Nanobody binding to ribosomal protein uL29

The target is uL29, a protein of the bacterial large ribosomal subunit. The binding site lies on its helices, where leucines, isoleucines and alanines sit among charged and polar side chains.

Target sequence: MKATELTELSQEELAQKLEDLRQELFNLKFQHSTGQLENPMRVKQTKKDIARVLTFINQRQAQAL

Starting nanobody (VHH) sequence: EVQLVESGGGLVKPGGSLRLSCAASGFSIFFFPMAWFRQAPGKEREFVSKITPRGNTEYADSVKGRFTISRDNAKNSLYLQMNSLRAEDTAVYYCARDDPFGFGGEWIWGQGTLVTVSS

Predicted structure:
């Protein structure tokens, strides 16, 4: 995901995005643990997306101060 | 730095009430599932209650109807109203934030506040 995609999201939409990514990460980790995940790089990419969303949230809140 | 600081614990008689507070810093509670857990002496930490960013709440069966979780986003604080307290509720109570990188059910913990229910 790109940072410009996040700039258009409201606070509520950012919260929903984070929850969706958390659920995706859980599902991918479960698939990996059962041997059903064909592409393990999806776990790594989802973690990176979570980190990007968290960083963006922190930056936006620091600016609003 | 993410910090969770619990307060409001103390000694109370059976049937009494307490309100616990958790002040969060280093993050906004608006974006994370938040929870209370407790640990009685000699027992493992157990789930008490959770509130999601959308405001949905969950309770352990043992506290349902007696405890109420709430949050105040403006004060960045989480609360637990405990009514009709019993001796079995004696424990250290922990505020917790979801760990978004965890394998589900993993949390970041506060230091705890002691609640003692004794006649």
């Amino acid at each position: 995901m790109k940072a410009t995609e996040l700039t258009e999201l409201s606070q509520e939409e950012l919260a929903q995005k984070l929850e969706d990514l958390r659920q995706e990460l859980f599902n991918l980790k479960f698939q990996h643990s059962t041997g059903q995940l064909e592409n393990p790089m999806r776990v790594k990419q989802t973690k990176k997306d979570i980190a990007r969303v968290l960083t963006f949230i922190n930056q936006r809140q620091a600016q609003a101060l | 730095e993410v910090q969770l600081v619990e307060s409001g614990g103390g000694l109370v008689k059976p049937g009494g009430s307490l309100r616990l507070s958790c002040a969060a810093s280093g993050f906004s509670i608006f974006f994370f599932p938040m929870a209370w857990f407790r640990q009685a002496p000699g027992k493992e930490r157990e789930f008490v209650s959770k509130i999601t960013p959308r405001g949905n709440t969950e309770y352990a069966d043992s506290v349902k109807g007696r405890f109420t979780i709430s949050r105040d986003n403006a004060k960045n604080s989480l609360y637990l109203q405990m009514n009709s307290l019993r001796a079995e509720d004696t424990a250290v109570y922990y505020c917790a934030r979801d760990d978004p990188f965890g394998f589900g059910g993993e949390w970041i913990w506060g230091q705890g506040t002691l609640v003692t229910v004794s006649s």

All structures and binding outcomes here are computed predictions, and none comes from an experiment. Numbering is sequential along each chain and follows no antibody scheme.

In the starting design, which is the first running best, the binder's CDR1 loop places Phe31 against target Leu14, Ala15 and Ile57, and Phe32 against target Leu54. In CDR2, Arg54 hydrogen-bonds to target Gln16. In CDR3, Asp98 forms a salt bridge with target Arg22, and Pro100, Phe101 and Phe103 lie against the helices. Each candidate edits the running best.

1. Predicted binding by the phenylalanine 103 to leucine variant resembles that of the running best. The CDR3 ring rests on target Lys29 and Phe30, whereas leucine finds no lasting partner. Binder Phe31 gains contacts with target Leu18 and Arg22, perhaps offsetting the loss of the salt bridge and of a hydrogen bond to target Lys29. The edit is not kept.

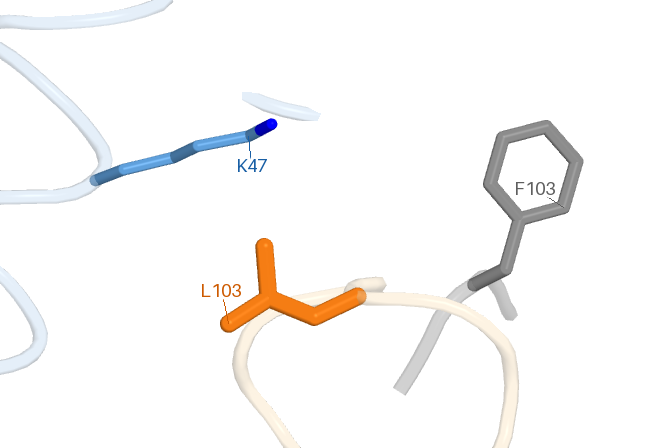
Phenylalanine 103 to leucine near target Lys47, with the old binder overlaid on the new pose, the old side chain gray, the new one orange and target residues blue. Only one of the repeated predictions is pictured each time, with dashes for its possible hydrogen bonds; the discussion ignores those that don't recur across predictions.

2. Owing to the edit of phenylalanine 30 to arginine, the modelled complex weakens. The CDR1 ring lies against target Gln11 and Glu12. Arginine could in principle pair with that glutamate, but the candidate cannot be placed reliably and is dropped.

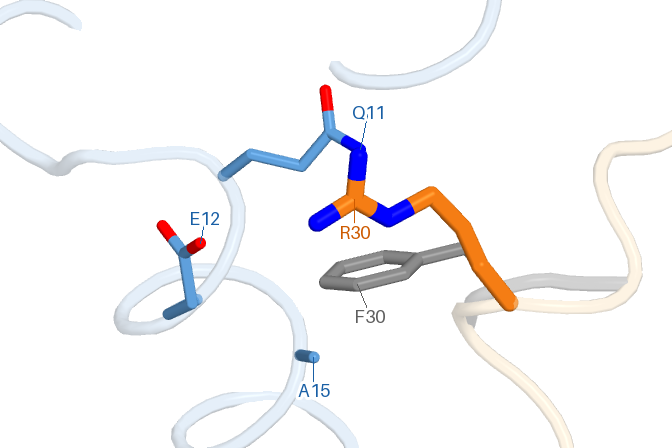
Phenylalanine 30 to arginine, overlaid on the earlier pose, with target Gln11, Glu12 and Ala15.

3. Once serine 28 is changed to aspartate, phenylalanine 31 to asparagine and phenylalanine 32 to tyrosine, the binder is expected to grip the target more loosely than the running best does. Originally, Ser28 hydrogen-bonds to target Gln61, and the two rings cover nonpolar helix surface. The candidate has no dependable pose and is set aside. Added polarity may suit this surface poorly, though no single edit can be blamed.

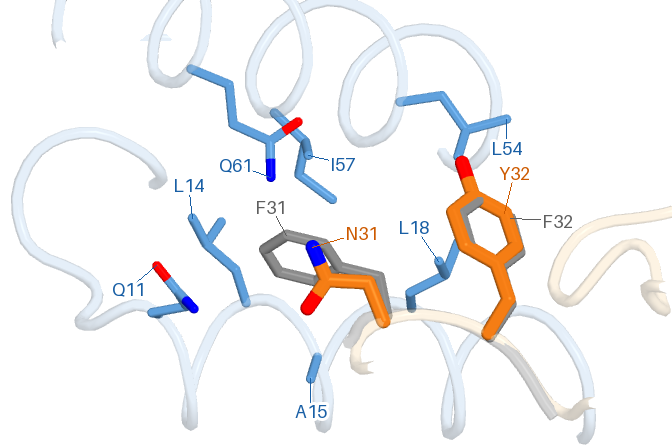
Phenylalanine 31 to asparagine and phenylalanine 32 to tyrosine, overlaid on the earlier pose, with target Leu14, Leu54 and Ile57.

4. The effect of phenylalanine 101 to asparagine is to reduce predicted binding. The CDR3 ring nestles among target Lys47, Ile50, Ala51 and Leu54, a largely hydrophobic patch that a small amide probably cannot cover. The new arrangement is uncertain, and Phe101 stays.

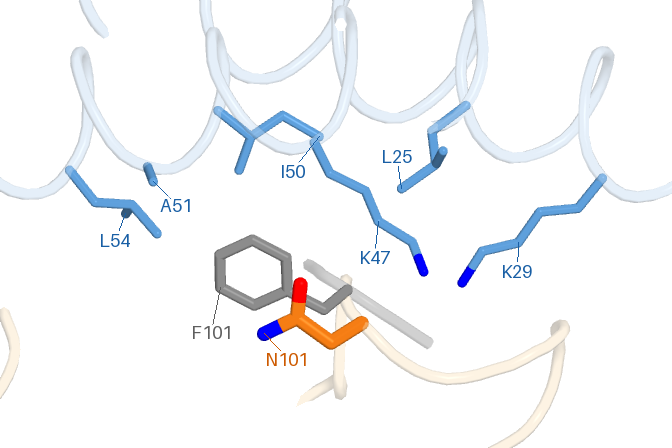
Phenylalanine 101 to asparagine, with target Lys47, Ile50, Ala51 and Leu54.

5. With phenylalanine 30 to aspartate, phenylalanine 31 to glycine and glycine 104 to alanine, computed binding trails that of the running best. Two CDR1 rings that meet the target around Gln11 and Ala15 are removed, while Gly104 only grazes target Phe26. Losing the rings is a plausible cause, but no trustworthy pose emerges and the effects cannot be separated. None of the edits is kept.

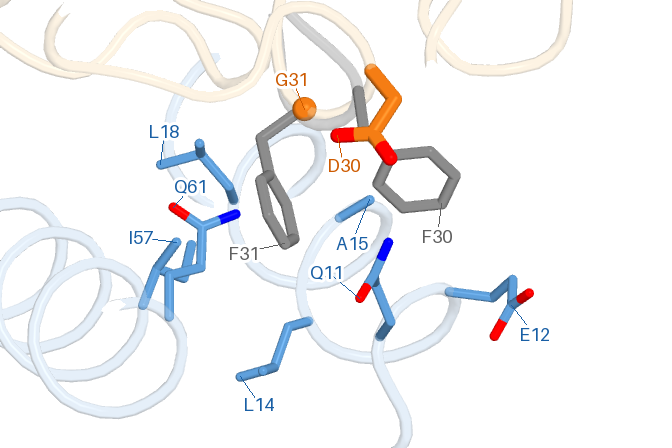
Phenylalanine 30 to aspartate and phenylalanine 31 to glycine, overlaid on the earlier pose, with target Gln11, Glu12, Leu14 and Ala15.

6. Owing to the edit of proline 100 to methionine, the predicted complex strengthens. Proline sits against target Arg22 and Ile50, while methionine reaches target Ala51 and makes a backbone hydrogen bond to Arg22. Binder Phe31 gains contact with target Leu18 and its own backbone bond to Arg22, and binder Arg54 meets target Glu19. The Asp98 salt bridge is lost, as are the links from Phe101 to target Lys29 and Ala51. The long, flexible side chain may let the loops settle more favorably. This candidate becomes the running best.

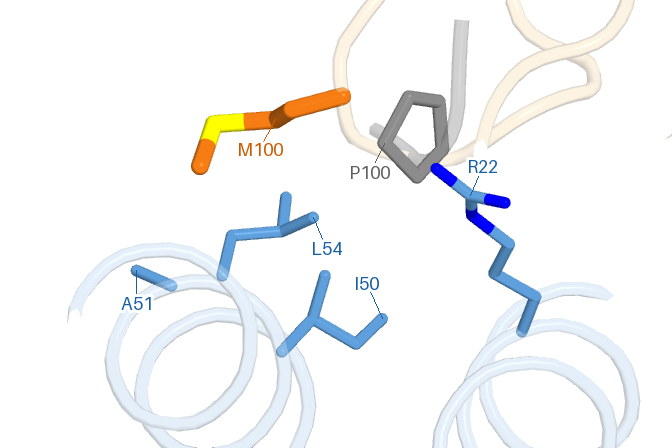
Proline 100 to methionine, with target Arg22, Ile50, Ala51 and Leu54.

7. Once serine 28 is changed to asparagine, isoleucine 29 to phenylalanine and glycine 105 to aspartate, the predicted grip is looser than that of the running best. Asn28 turns a marginal contact with target Gln61 into a hydrogen bond, and positions 29 and 105 have no stable target contact before or after. The contacts do not explain the decline, and the edits are discarded.

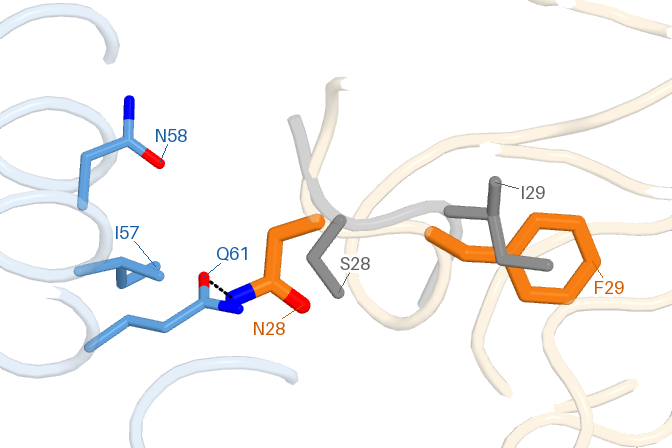
Serine 28 to asparagine and isoleucine 29 to phenylalanine, with target Ile57, Asn58 and Gln61.

8. The joint effect of phenylalanine 31 to tyrosine, methionine 100 to valine and phenylalanine 101 to leucine is to reduce modelled binding. In the running best, positions 31 and 100 both bond to target Arg22, and Phe101 covers target Leu25, Lys47 and Ile50. The candidate lacks a reliable pose and is dropped. The smaller CDR3 side chains may fill the site less well, although no edit is isolated.

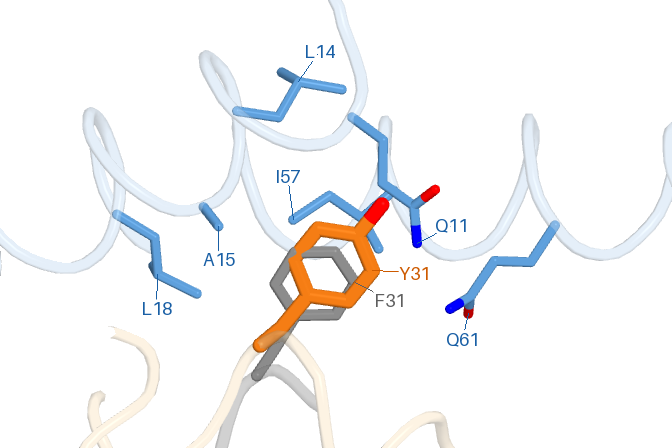
Phenylalanine 31 to tyrosine, with target Leu14, Ala15, Leu18 and Ile57.

9. Predicted binding by the serine 28 to threonine variant resembles that of the running best. Serine brushes target Gln61, and threonine brushes both Gln61 and Ile57. An extra methyl group at this edge appears to matter little, and Ser28 remains.

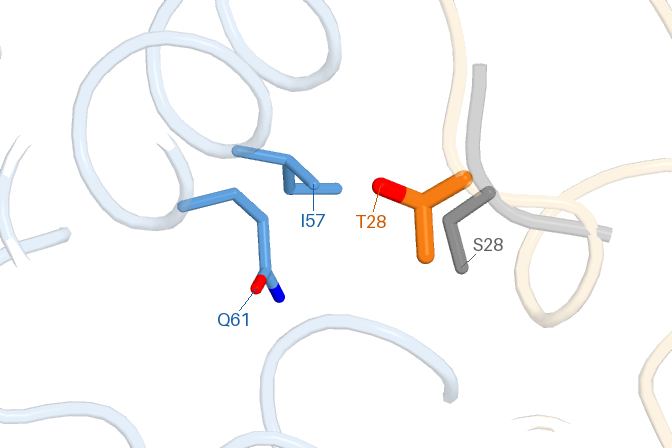
Serine 28 to threonine, with target Ile57 and Gln61.

10. Owing to the edit of methionine 100 to isoleucine, the computed complex weakens. Isoleucine touches target Leu18, Arg22 and Ile50 but gives up Ala51 and the backbone bond to Arg22. The interface drifts toward its starting arrangement: the Asp98 salt bridge returns, while binder Phe31 and Arg54 lose the contacts gained in candidate 6. Hydrophobicity alone seems insufficient, and branching next to the backbone may hinder the fit. Met100 stays.

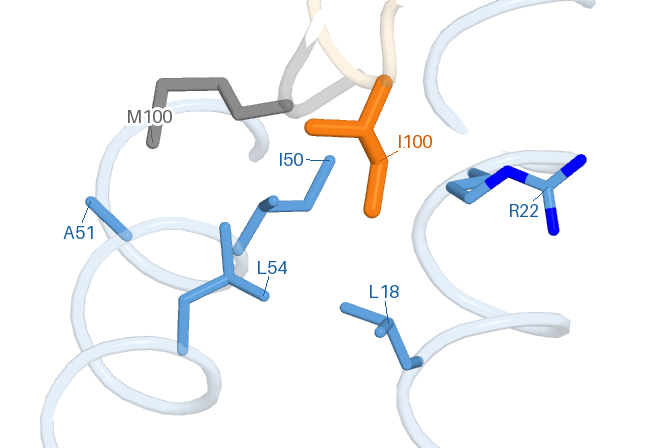
Methionine 100 to isoleucine, with target Leu18, Arg22, Ile50 and Ala51.

11. Once phenylalanine 32 is changed to tryptophan, the binder is expected to hold the target more loosely than the running best does. Phe32 rests on target Leu54, where the larger indole may not fit, though the new pose is too uncertain to confirm this. The edit is not kept.

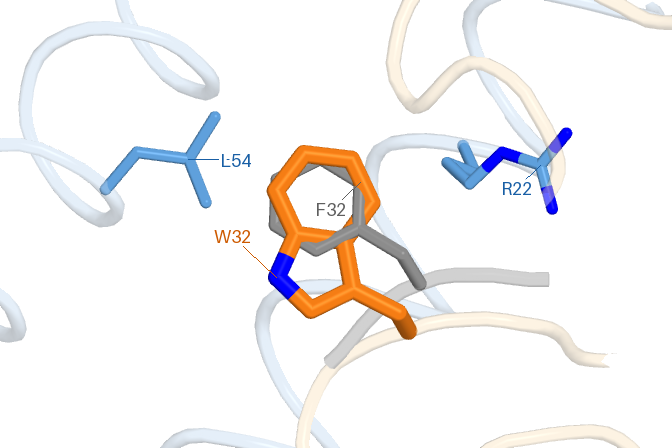
Phenylalanine 32 to tryptophan, with target Arg22 and Leu54.

12. Together, phenylalanine 31 to tyrosine, phenylalanine 103 to leucine and glycine 105 to aspartate boost predicted binding. Tyr31 retains target Leu14, Ala15, Leu18 and Ile57, along with the backbone bond to Arg22. Leu103 lies on target Leu25, Phe26 and Lys29, as Phe103 does by this stage. Asp105 adds a faint contact with Lys29, possibly aided by their opposite charges. Such similar contacts do not reveal which edit helps. All three are carried forward.

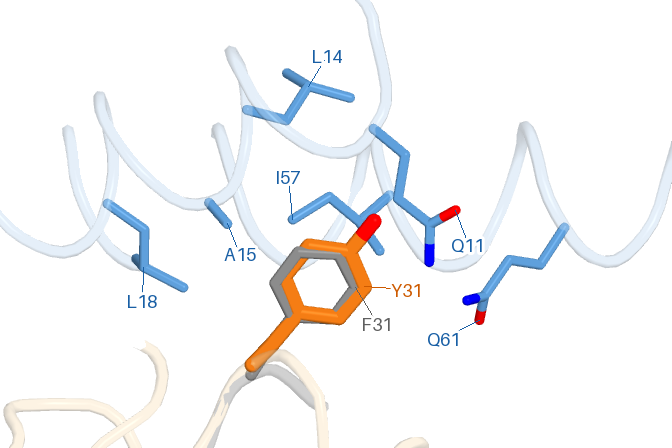
Phenylalanine 31 to tyrosine, with target Leu14, Ala15, Leu18 and Ile57.

13. Modelled binding by the leucine 103 to threonine variant trails that of the running best. Threonine keeps target Leu25 but loses Phe26 and Lys29. It is probably too short and polar to span the aromatic ring and the lysine's hydrocarbon stem, and Leu103 is retained.

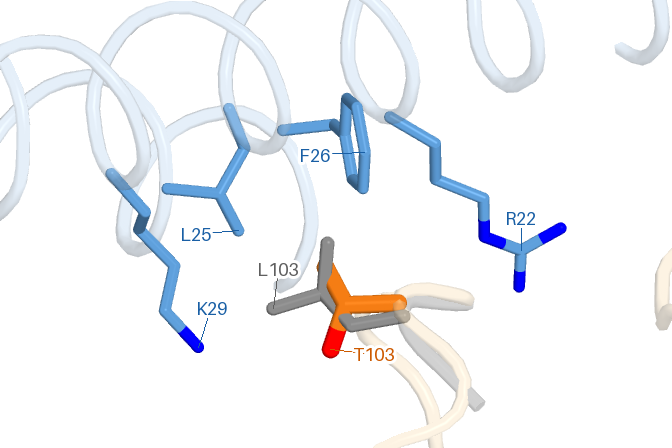
Leucine 103 to threonine, with target Leu25, Phe26 and Lys29.

14. Owing to the edit of proline 33 to serine, the predicted complex strengthens. This CDR1 proline only skims target Arg22, and serine has no persistent target contact, so direct contacts do not account for the gain. Freeing the backbone from the proline ring might help the neighboring aromatic residues settle. This candidate becomes the running best.

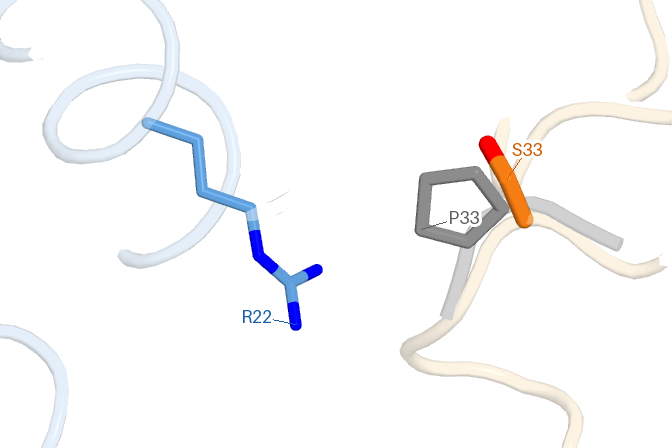
Proline 33 to serine, with target Arg22.

15. Once tyrosine 31 is changed to phenylalanine, the binder is predicted to grip about as tightly as the running best does. Phenylalanine preserves the tyrosine's contacts and adds target Gln11, suggesting that the ring matters more than the hydroxyl. Tyr31 stays.

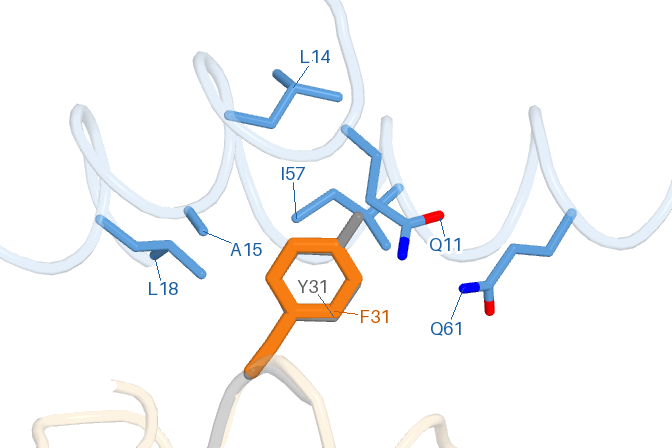
Tyrosine 31 to phenylalanine, with target Gln11, Leu14, Ala15, Leu18 and Ile57.

16. The combined effect of tyrosine 31 to phenylalanine, methionine 100 to proline and leucine 103 to phenylalanine is to reduce computed binding. Proline keeps the backbone bond to target Arg22 but loses methionine's contacts with target Ala51 and Leu54. Position 103 trades target Phe26 for Leu25. Because the edit at 31 is neutral alone, the cost probably arises in CDR3, consistent with the preference for methionine in candidate 6. The edits are discarded.

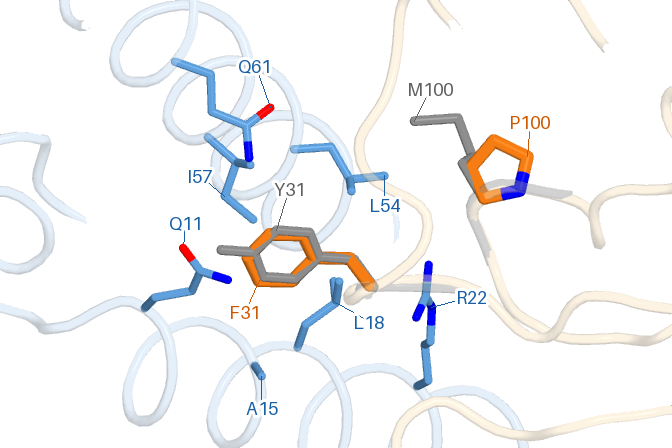
Tyrosine 31 to phenylalanine and methionine 100 to proline, with target Leu18, Arg22, Leu54 and Ile57.

17. Predicted binding by the leucine 103 to methionine variant resembles that of the running best. Both side chains lie against target Phe26 and Lys29, and methionine also reaches Leu25. The patch appears to accept either nonpolar chain, and Leu103 remains.

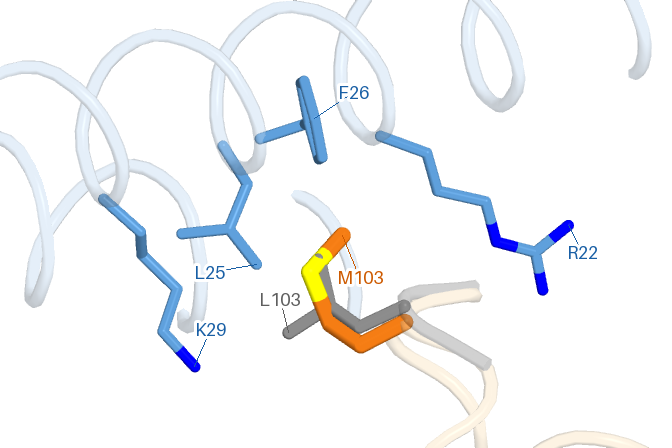
Leucine 103 to methionine, with target Leu25, Phe26 and Lys29.

18. Owing to the edits of tyrosine 31 to phenylalanine, methionine 100 to valine and leucine 103 to aspartate, the modelled complex weakens sharply. No credible pose is found, and the candidate is dropped. The first edit is tolerated alone, which points to the other two. Short, branched valine may miss target Ala51 and Leu54, and aspartate would put a charge where leucine covers target Phe26 and Lys29.

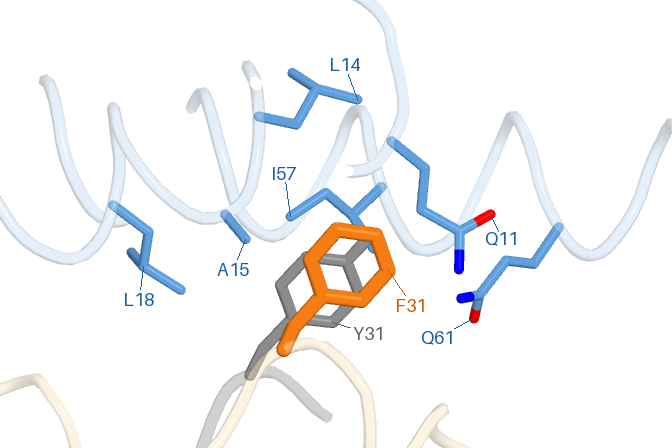
Tyrosine 31 to phenylalanine, with target Leu14, Ala15, Leu18 and Ile57.

The best design overall is candidate 14, which differs from the start by Tyr31, Ser33, Met100, Leu103 and Asp105. Its predicted binding is far better than that of the starting design, and its interface is modelled with moderate confidence.

Final sequence: EVQLVESGGGLVKPGGSLRLSCAASGFSIFYFSMAWFRQAPGKEREFVSKITPRGNTEYADSVKGRFTISRDNAKNSLYLQMNSLRAEDTAVYYCARDDMFGLGDEWIWGQGTLVTVSS

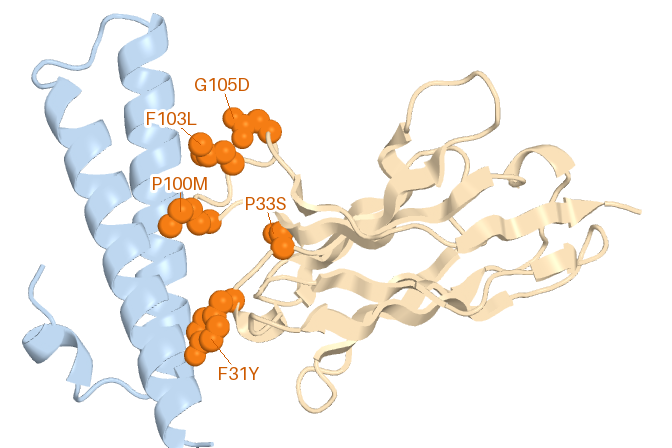
The whole final complex, with the target pale blue, the binder pale orange and the side chains that differ from the start as orange spheres.

The predictions favor a binder that covers the target's nonpolar helix surfaces with CDR1 and CDR3. In CDR1, they favor phenylalanine at 30 against target Gln11 and Ala15, tyrosine or phenylalanine at 31 against target Leu14, Ala15, Leu18 and Ile57, phenylalanine at 32 against target Leu54, and serine over proline at 33. In CDR3, they favor unbranched methionine at 100 reaching target Ala51 and Leu54, phenylalanine at 101 on target Leu25, Lys47 and Ile50, and a sizeable nonpolar residue such as leucine or methionine at 103 on target Phe26 and Lys29. Backbone hydrogen bonds from positions 31 and 100 to target Arg22, and a salt bridge from binder Arg54 to target Glu19, complete the modelled interface. The contribution of binder Asp105 is unresolved.

The predictions disfavor arginine at binder position 30, tryptophan at 32, proline or isoleucine at 100, asparagine at 101 and threonine at 103. Small or polar replacements for the rings at 30 and 31, valine at 100 and aspartate at 103 also fare poorly, although they appear only alongside other edits.